# Nanobody design against a bacterial stress responsive protein

Target, a bacterial stress responsive protein: MLKHIVLWKIKNEFQGVPKYQLIQEFKEKLERLPELISDIIHLQVFVNFEGEGEQFCDICLFSIHADRDSLKRYDAHPEHQKVLSFAKNIVTERRVVDALS

Starting nanobody, numbered sequentially along the chain: QVQLQESGGGLVQAGGSLRLSCAASGSGFSRYFMDWDRQAPGKQRELVATITSNGVTTYADSVKGRFTISRDNAKNTVYLQMNSLKPEDTAVYYCNAAIFGRSGKFEDYWGQGTQVTVSS

A model of the two together, with the target as the first chain:
Amino acid sequence: MLKHIVLWKIKNEFQGVPKYQLIQEFKEKLERLPELISDIIHLQVFVNFEGEGEQFCDICLFSIHADRDSLKRYDAHPEHQKVLSFAKNIVTERRVVDALS
Amino acid sequence: QVQLQESGGGLVQAGGSLRLSCAASGSGFSRYFMDWDRQAPGKQRELVATITSNGVTTYADSVKGRFTISRDNAKNTVYLQMNSLKPEDTAVYYCNAAIFGRSGKFEDYWGQGTQVTVSS
């Protein structure tokens, strides 16, 4: 099984939409992906509770895929690409860990 | 790093068509998200169209059905085909290339812009 972990920092505002609302919209878009993409075994989204400063990220994705090829199909999937287009407008930083278990 | 050069702007009558090009130099073009943005006088810059590295496109509601973004990775070029142009499409059009850099920080690059003027 491949564990995919992504952490993001989100802009304070985009086109008049404040950060907390951007985070909720991003979370909702991510959480719909398991209904649309069969290569997702598990997907969970976490939102940072209270931390501020450089060390904290705002939102985290944890997903599980069968293997490396399954993750590649997930990455290339049109529904995932639509979420990436949204994320591009609101994300300032992205960090990734991919782990085999 | 990528450098961007727009071309194809000009004066056109309402109902007409223009095709904008954005030539990229530098490495890694195929991995970039490519955008066209525009800024009309006295207005904020607005996103017009986006194409992902895999060719997935999105459009602002104001241009859907009239504008088409495309990319040619072999030529390191992104295009904006603009049909059925209206006076309200008058703006400076900017090309943008975006990627997450090695530091995990978002990096983007802009062209100088090309003027599109639509006369009534």

All structures, and all judgments of whether an edit helped or hurt binding, were computed rather than measured.

## Round 1: F100L

The first edit replaced Phe100 in the binder's CDR3 with leucine. The starting design had no reliable pose, so the phenylalanine had no known partners. The takeaway for F100L was that predicted binding improved, and it became the baseline.

Leu100 packed against the target's Arg94. Arginine has a hydrocarbon stem below its charged tip, which may have given the leucine a nonpolar surface to rest on.

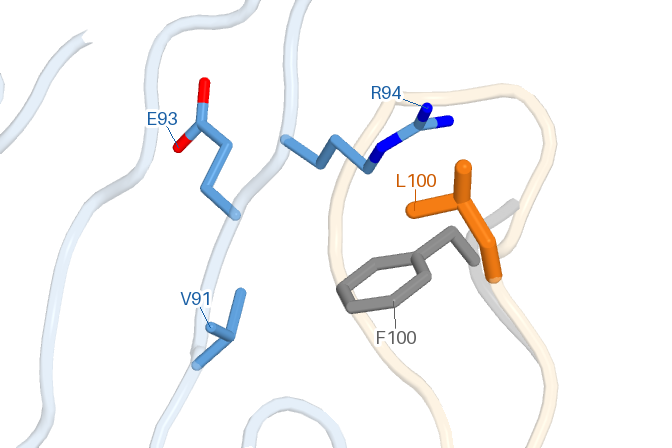
F100L beside target Val91, Glu93 and Arg94, with the old side chain in gray, the new one in orange and target residues in blue. Dashes in these pictures mark polar contacts in a single prediction; only those that persist from model to model count as bonds in the text.

## Round 2: L100Y

The binder's Leu100, which lay against target Arg94, became tyrosine. Modeling suggested that the binder lost affinity upon L100Y, and leucine was kept.

The variant could not be placed with confidence, leaving no contacts to explain the loss. In this sequence background, neither aromatic residue had produced a dependable pose.

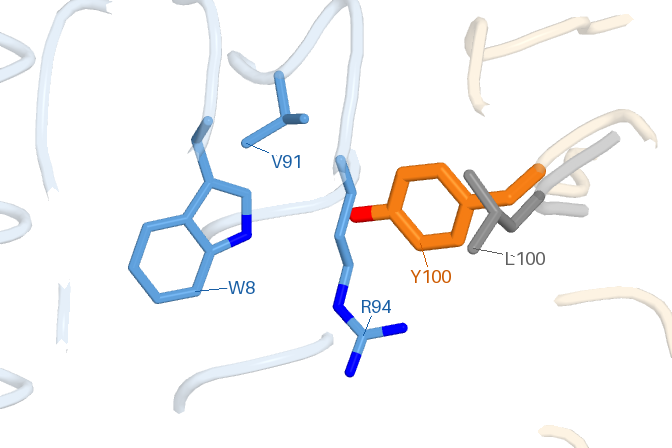
L100Y near target Trp8, Val91 and Arg94.

## Round 3: N54K/L100Y/F106L

In the baseline, CDR2's Asn54 touched target Gln81, and Leu100 touched Arg94. CDR3's Phe106 packed on target Val91 and made a backbone-to-backbone hydrogen bond with Thr92. Within the binder, N54K/L100Y/F106L greatly increased predicted affinity, and all three edits were carried forward.

Lys54 stayed against Gln81, while Tyr100 covered both Val91 and Arg94. Leu106 kept the Thr92 bond but now packed on target Lys88, and the binder's Phe33 lost contact with target Ser85. Since tyrosine alone had fared worse, its value evidently depended on the accompanying edits. Perhaps the smaller residue at 106 left room for the ring beside Val91.

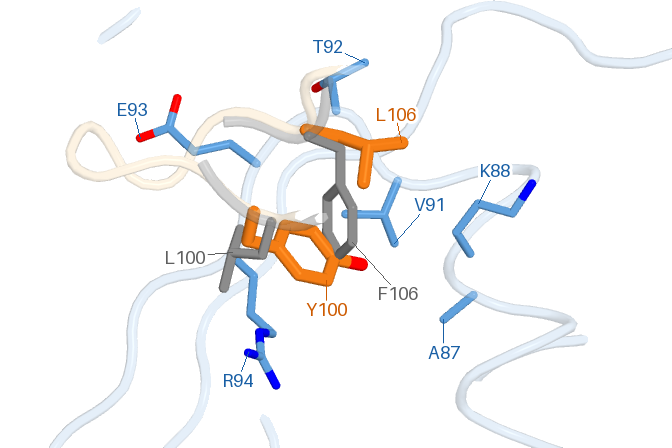
F106L and L100Y with target Lys88, Val91, Thr92 and Arg94.

## Round 4: Y100L

The binder's Tyr100, spanning target Val91 and Arg94, was returned to leucine. With Y100L, the binder ranked far below the baseline in predicted binding, so tyrosine stayed.

Leu100 reached only Arg94, although the binder's Phe33 regained target Ser85. This single edit showed that tyrosine mattered once Lys54 and Leu106 were present, probably because its broad ring could bridge two target residues.

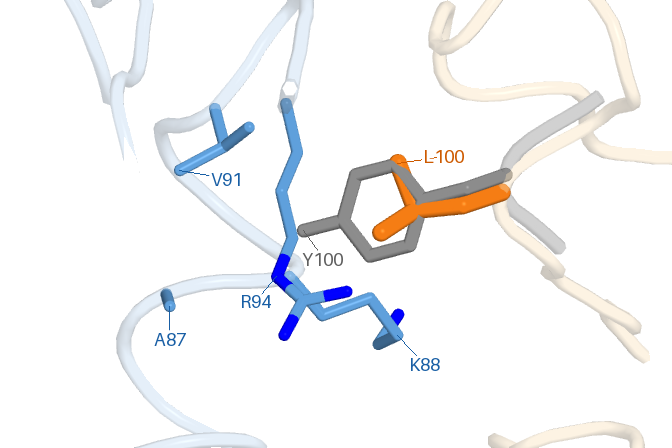
Y100L with target Ala87, Lys88, Val91 and Arg94.

## Round 5: A98V/G104D

Both edits fell in CDR3, where Ala98 packed on target Lys88 and Gly104 paired its backbone with that of target Arg94. A98V/G104D sharply weakened predicted binding and was dropped.

Val98 still touched Lys88. Asp104 packed and formed a salt bridge with target Arg95, but the backbone bond to Arg94 disappeared. The binder's Phe33 and Thr50 picked up target Ser85 and Lys88, respectively. The new charge pair may have been a poor trade for pairing with the target's strand, though the valine could also have contributed.

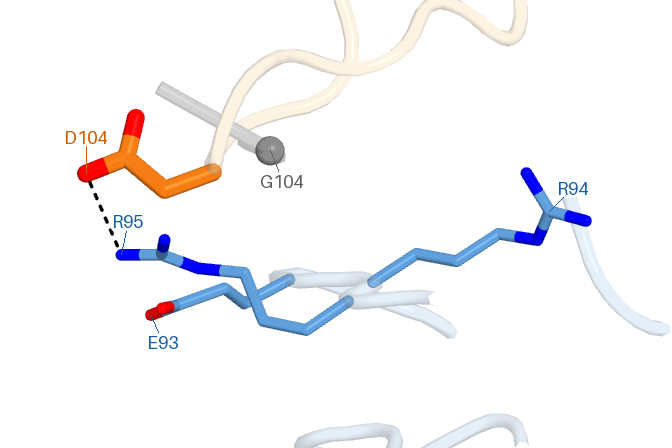
G104D with target Glu93, Arg94 and Arg95.

## Round 6: D35E/V56A

The binder's Asp35, in CDR1, formed a salt bridge with target Lys88, and Val56, in CDR2, packed on the helical target residues Pro78 and Gln81. The takeaway for D35E/V56A was that predicted binding deteriorated, and neither edit was kept.

Glu35 preserved the salt bridge, while Ala56 reached only Gln81. Losing the nonpolar contact with Pro78 was a plausible cause, but the longer acid might also have fitted less well.

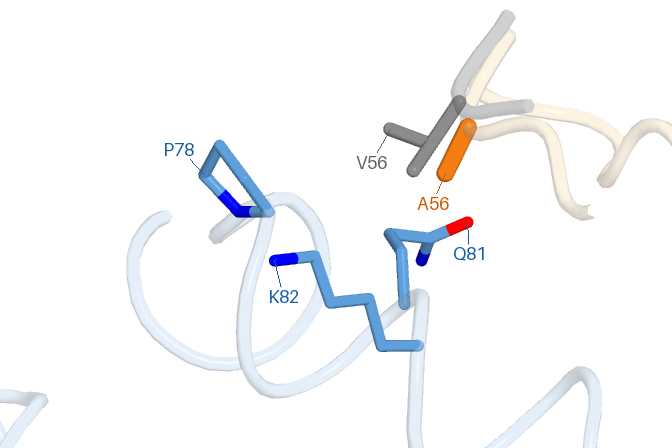
V56A with target Pro78, Gln81 and Lys82.

## Round 7: K54N/Y100F

The binder's Lys54, resting on target Gln81, reverted to asparagine, and Tyr100, on target Val91 and Arg94, lost its hydroxyl. Modeling suggested that affinity fell upon K54N/Y100F, so the baseline stood.

Asn54 still met Gln81, and Phe100 added target Glu93 to the ring's partners. At target Lys88, the binder gained a hydrogen bond from Asn96 but lost the packing of Leu106. That loss may have outweighed the gains, although the two edits could not be separated.

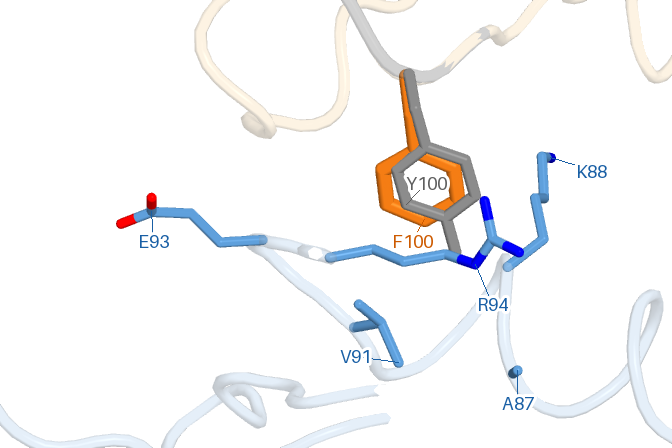
Y100F with target Lys88, Val91, Glu93 and Arg94.

## Round 8: F33I/D35W/S103Y

In CDR1, Phe33 packed on target Leu84 and Lys88, and Asp35 paired with Lys88's charge. In CDR3, Ser103 had a backbone hydrogen bond to target Arg95. The F33I/D35W/S103Y change greatly decreased predicted affinity and was discarded.

No trustworthy pose emerged. Tryptophan cannot form a salt bridge and isoleucine lacks a flat ring, so the grip on Lys88 may have failed. Any effect of Tyr103 remained unknown.

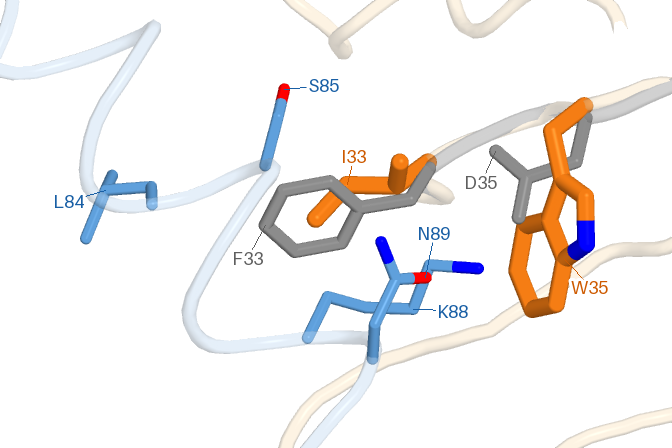
F33I and D35W, laid onto the baseline's pose, near target Leu84, Ser85, Lys88 and Asn89.

## Round 9: F33Y/V56L/Y100F

Three binder packing residues changed: Phe33 (on target Leu84 and Lys88), Val56 (on Pro78 and Gln81) and Tyr100 (on Val91 and Arg94). With F33Y/V56L/Y100F, the design was predicted to rank far below the baseline and was set aside.

Tyr33 kept only Lys88, Leu56 exchanged Pro78 for target Lys82, and Phe100 again added target Glu93. The binder's Ala98 and Leu106 both came away from Lys88. These individually conservative edits seemed together to loosen the packing on the target's helical surface.

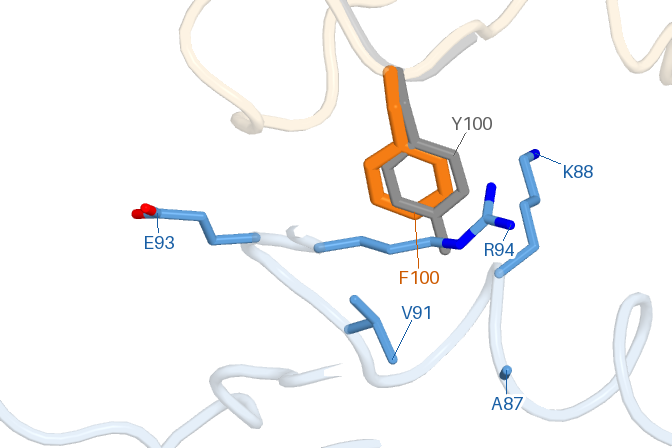
Y100F with target Ala87, Lys88, Val91, Glu93 and Arg94.

## Round 10: F33Y/K54D

The binder's Phe33 lay against target Leu84 and Lys88, and its Lys54 against Gln81. F33Y/K54D strongly weakened modeled binding, and the baseline was unchanged.

Tyr33 retained both contacts, and the binder's Asn96 gained a hydrogen bond to Lys88. Asp54, however, only grazed target Ala76 and Gln81. Suspicion therefore fell on the aspartate, which is short and may have brought negative charge near target Asp75, though it was not tested alone.

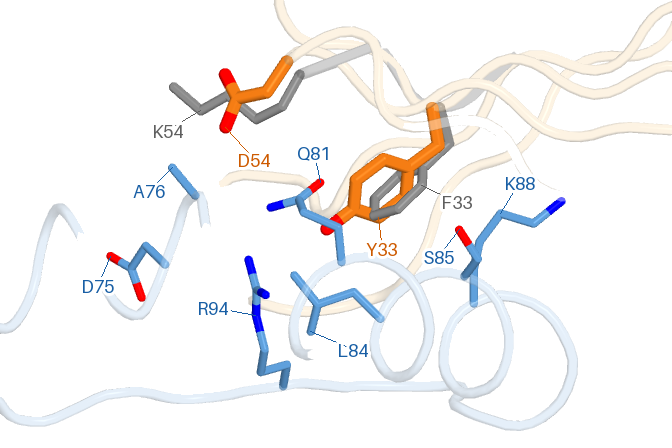
F33Y and K54D with target Asp75, Ala76, Gln81, Leu84 and Lys88.

## Round 11: L106R

The binder's Leu106, which packed on target Lys88 and bonded to the Thr92 backbone, became arginine. The takeaway for L106R was a steep drop in predicted binding, so leucine remained.

Arg106 kept the backbone bond, packed on Lys88 and Thr92, and added hydrogen bonds to the target backbone at Lys88 and Val91. It also placed a positive charge beside that of Lys88. Repulsion, along with the cost of shielding a charge from water, probably outweighed the extra bonds.

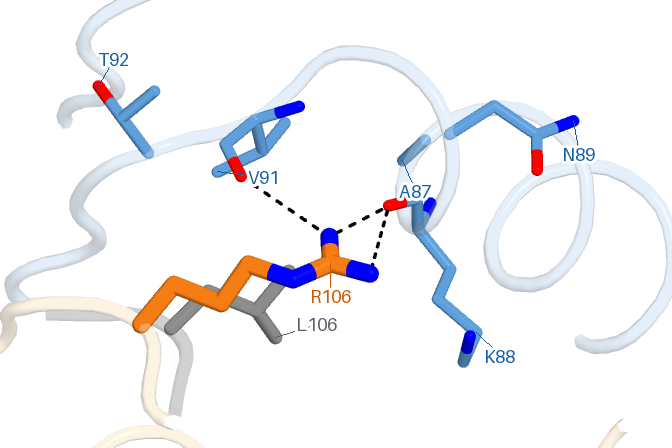
L106R with target Lys88, Asn89, Val91 and Thr92.

## Round 12: N96L/G104W

The binder's Asn96 only brushed target Lys88, while Gly104 was bonded to the backbone of target Arg94. Modeling suggested a large loss of affinity upon N96L/G104W, and the pair was rejected.

Leu96 made no lasting target contact. Trp104 kept the backbone bond and packed on Arg94 and Arg95, but neighboring binder Ser103 lost its hydrogen bond to Arg95. As in round 5, a side chain at 104 coincided with a lost backbone bond, hinting that this stretch needed glycine's small size or flexibility.

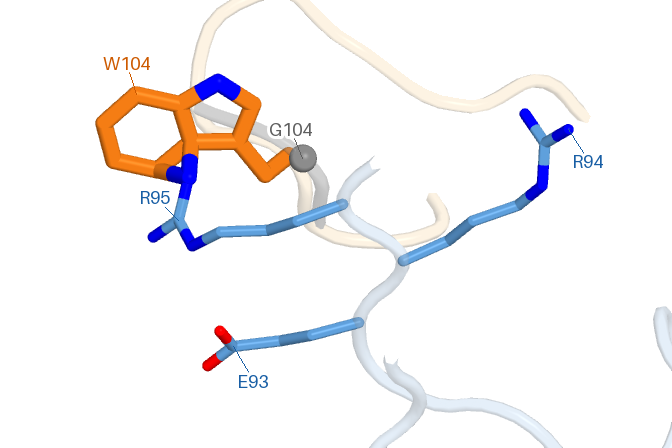
G104W with target Glu93, Arg94 and Arg95.

## Round 13: T50Y/A98D/S103H

The binder's Thr50, in CDR2, lightly touched target Ser85. Ala98 packed on target Lys88, and Ser103 had its backbone bond to Arg95. The T50Y/A98D/S103H change markedly decreased computed affinity and was not carried forward.

The pose became too uncertain to interpret. All three replacements were larger, so crowding was one possible cause. Offering Lys88 another acid was not enough to rescue the combination.

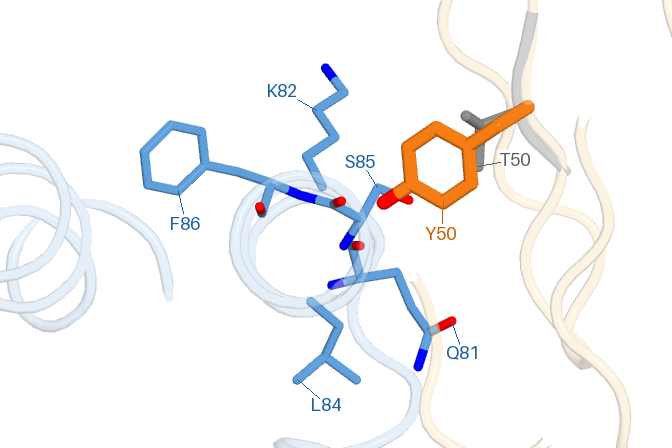
T50Y, laid onto the baseline's pose, near target Gln81, Lys82, Leu84 and Ser85.

## Round 14: F33N/K105R

The binder's Phe33 covered target Leu84 and Lys88, and CDR3's Lys105 lay against target Glu93. With F33N/K105R, the binder likely ranked far below the baseline, which was retained.

Again there was no dependable pose. Arginine preserved the charge at 105, whereas asparagine replaced a nonpolar ring with a small polar group. That made position 33 the likelier culprit, without proving it.

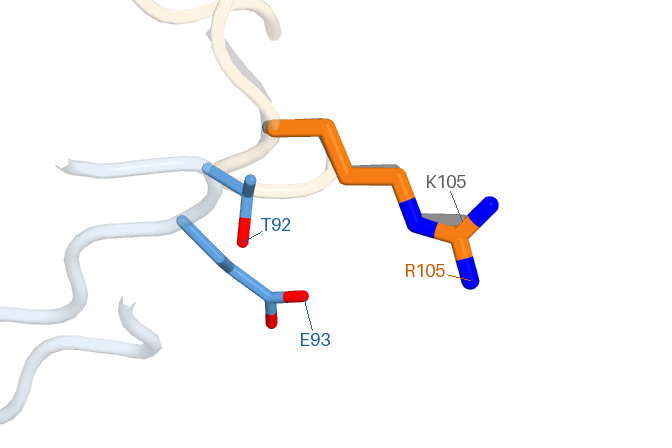
K105R near target Thr92 and Glu93.

## Round 15: T50S/T58V

Two CDR2 threonines changed. Thr50 had marginal contact with target Ser85, and Thr58 with Lys82 and Ser85. T50S/T58V strengthened predicted binding and became the new baseline.

Ser50 formed a hydrogen bond with Ser85, while Val58 remained as peripheral as the threonine had been. Removing a methyl group may have let the hydroxyl at 50 turn toward its partner, although a contribution from the valine could not be excluded.

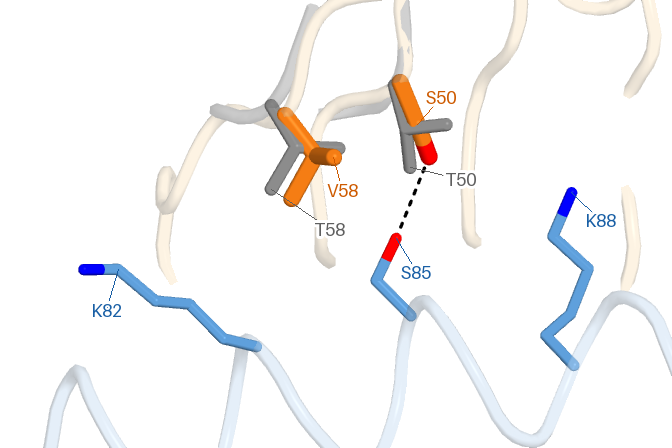
T50S and T58V with target Lys82, Ser85 and Lys88.

## Round 16: S50A/G104N

Both binder residues made hydrogen bonds, Ser50 with target Ser85 and Gly104 with the Arg94 backbone. The takeaway for S50A/G104N was that predicted binding deteriorated severely, and both edits were dropped.

Ala50, lacking a hydroxyl, merely skimmed Ser85. Asn104 kept the backbone bond and packed on target Arg95, and binder Val58 settled against target Lys82, but Ser103 again lost its bond to Arg95. Either missing hydrogen bond could have accounted for the decline.

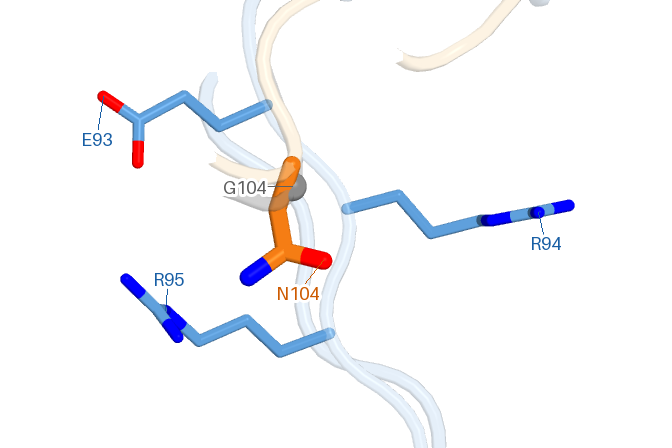
G104N with target Glu93, Arg94 and Arg95.

## Round 17: S53P/N96H

The binder's Ser53, in CDR2, and Asn96, in CDR3, made only glancing contact with target Gln81 and Lys88, respectively. Modeling suggested that the binder gained affinity upon S53P/N96H, and both edits joined the baseline.

Pro53 was still marginal at Gln81, and His96 had no persistent target partner. The binder's Phe33 gained target Ser85, while Ala98 lost Lys88. These contacts did not explain the improvement; proline may have stiffened CDR2 in a useful shape.

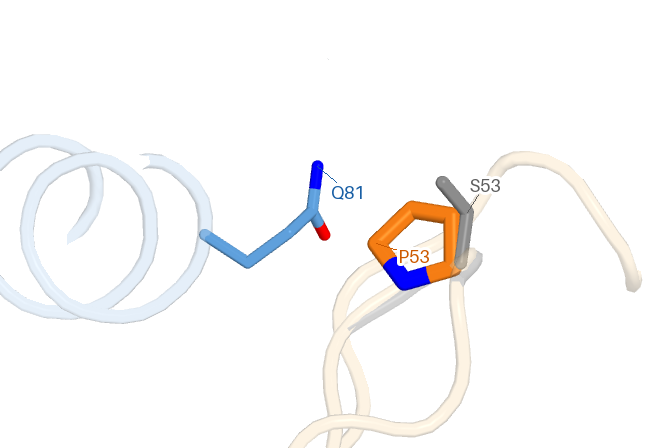
S53P beside target Gln81.

## Round 18: F33Y/L106M

The binder's Phe33 now packed on target Leu84, Ser85 and Lys88. Leu106 packed on Lys88 and Thr92 and held its backbone bond to Thr92. The F33Y/L106M change left predicted affinity about the same, so the baseline was kept.

Tyr33 retained Leu84 and Lys88 but not Ser85, and Met106 reproduced leucine's contacts. Both edits preserved general shape and added no charge, which probably explained the tolerance. This also suggested that Tyr33 alone had not caused the large losses in rounds 9 and 10.

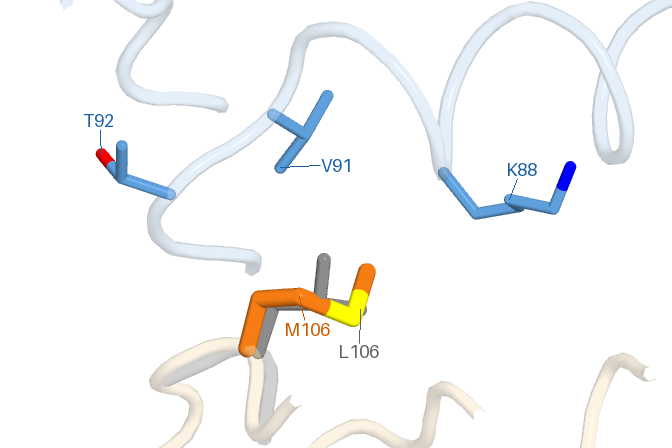
L106M with target Lys88, Val91 and Thr92.

## The final design

The best design came from round 17 and carried T50S/S53P/N54K/T58V/N96H/F100Y/F106L. It had a confidently modeled interface and was predicted to bind far better than the starting nanobody.

Final sequence: QVQLQESGGGLVQAGGSLRLSCAASGSGFSRYFMDWDRQAPGKQRELVASITPKGVTVYADSVKGRFTISRDNAKNTVYLQMNSLKPEDTAVYYCHAAIYGRSGKLEDYWGQGTQVTVSS

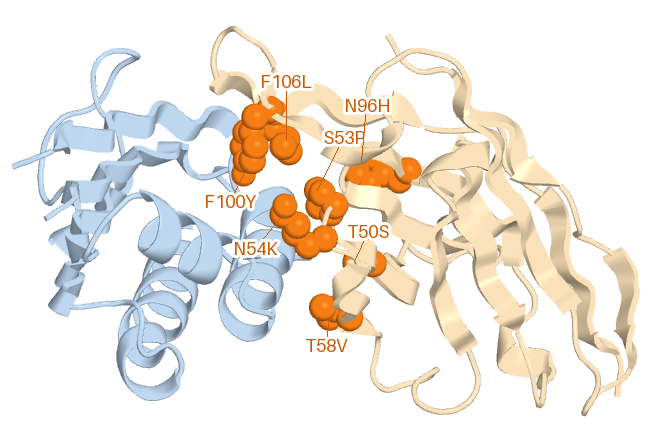
The whole final complex, with the target in pale blue, the binder in pale orange and side chains that differ from the start as orange spheres.

## What this target wants from a binder

The predictions favored a binder that gripped both the target's helical surface, from Pro78 to Lys88, and its strand, from Thr92 to Arg95.

On the helical side, target Lys88 was central. The favored binders met its charge with Asp35 and flanked it with an aromatic ring at 33, which also covered target Leu84, and an uncharged, nonpolar residue at 106. Phenylalanine and leucine served there, and tyrosine and methionine were tolerated together. Around target Gln81, the binder's Thr52 supplied a hydrogen bond, Lys54 packed alongside, and Val56 extended the contact to Pro78. A small hydroxyl-bearing residue at binder position 50 suited target Ser85.

On the strand side, the models favored backbone hydrogen bonds from binder Ser103, Gly104 and Leu106 to target Arg95, Arg94 and Thr92, with binder Lys105 lying against Glu93. Tyrosine was preferred at binder position 100, across target Val91 and Arg94, but only once Lys54 and Leu106 were in place.

The clearest things to avoid in that background were a positive charge at binder position 106 and a return to leucine at 100. Combined edits also argued, less directly, against any side chain at 104, a nonaromatic residue at 33, an acid at 54, and bulky replacements at 35, 50 or 103. Added contacts repeatedly failed to improve predicted binding when they came with a lost backbone bond or a like charge nearby.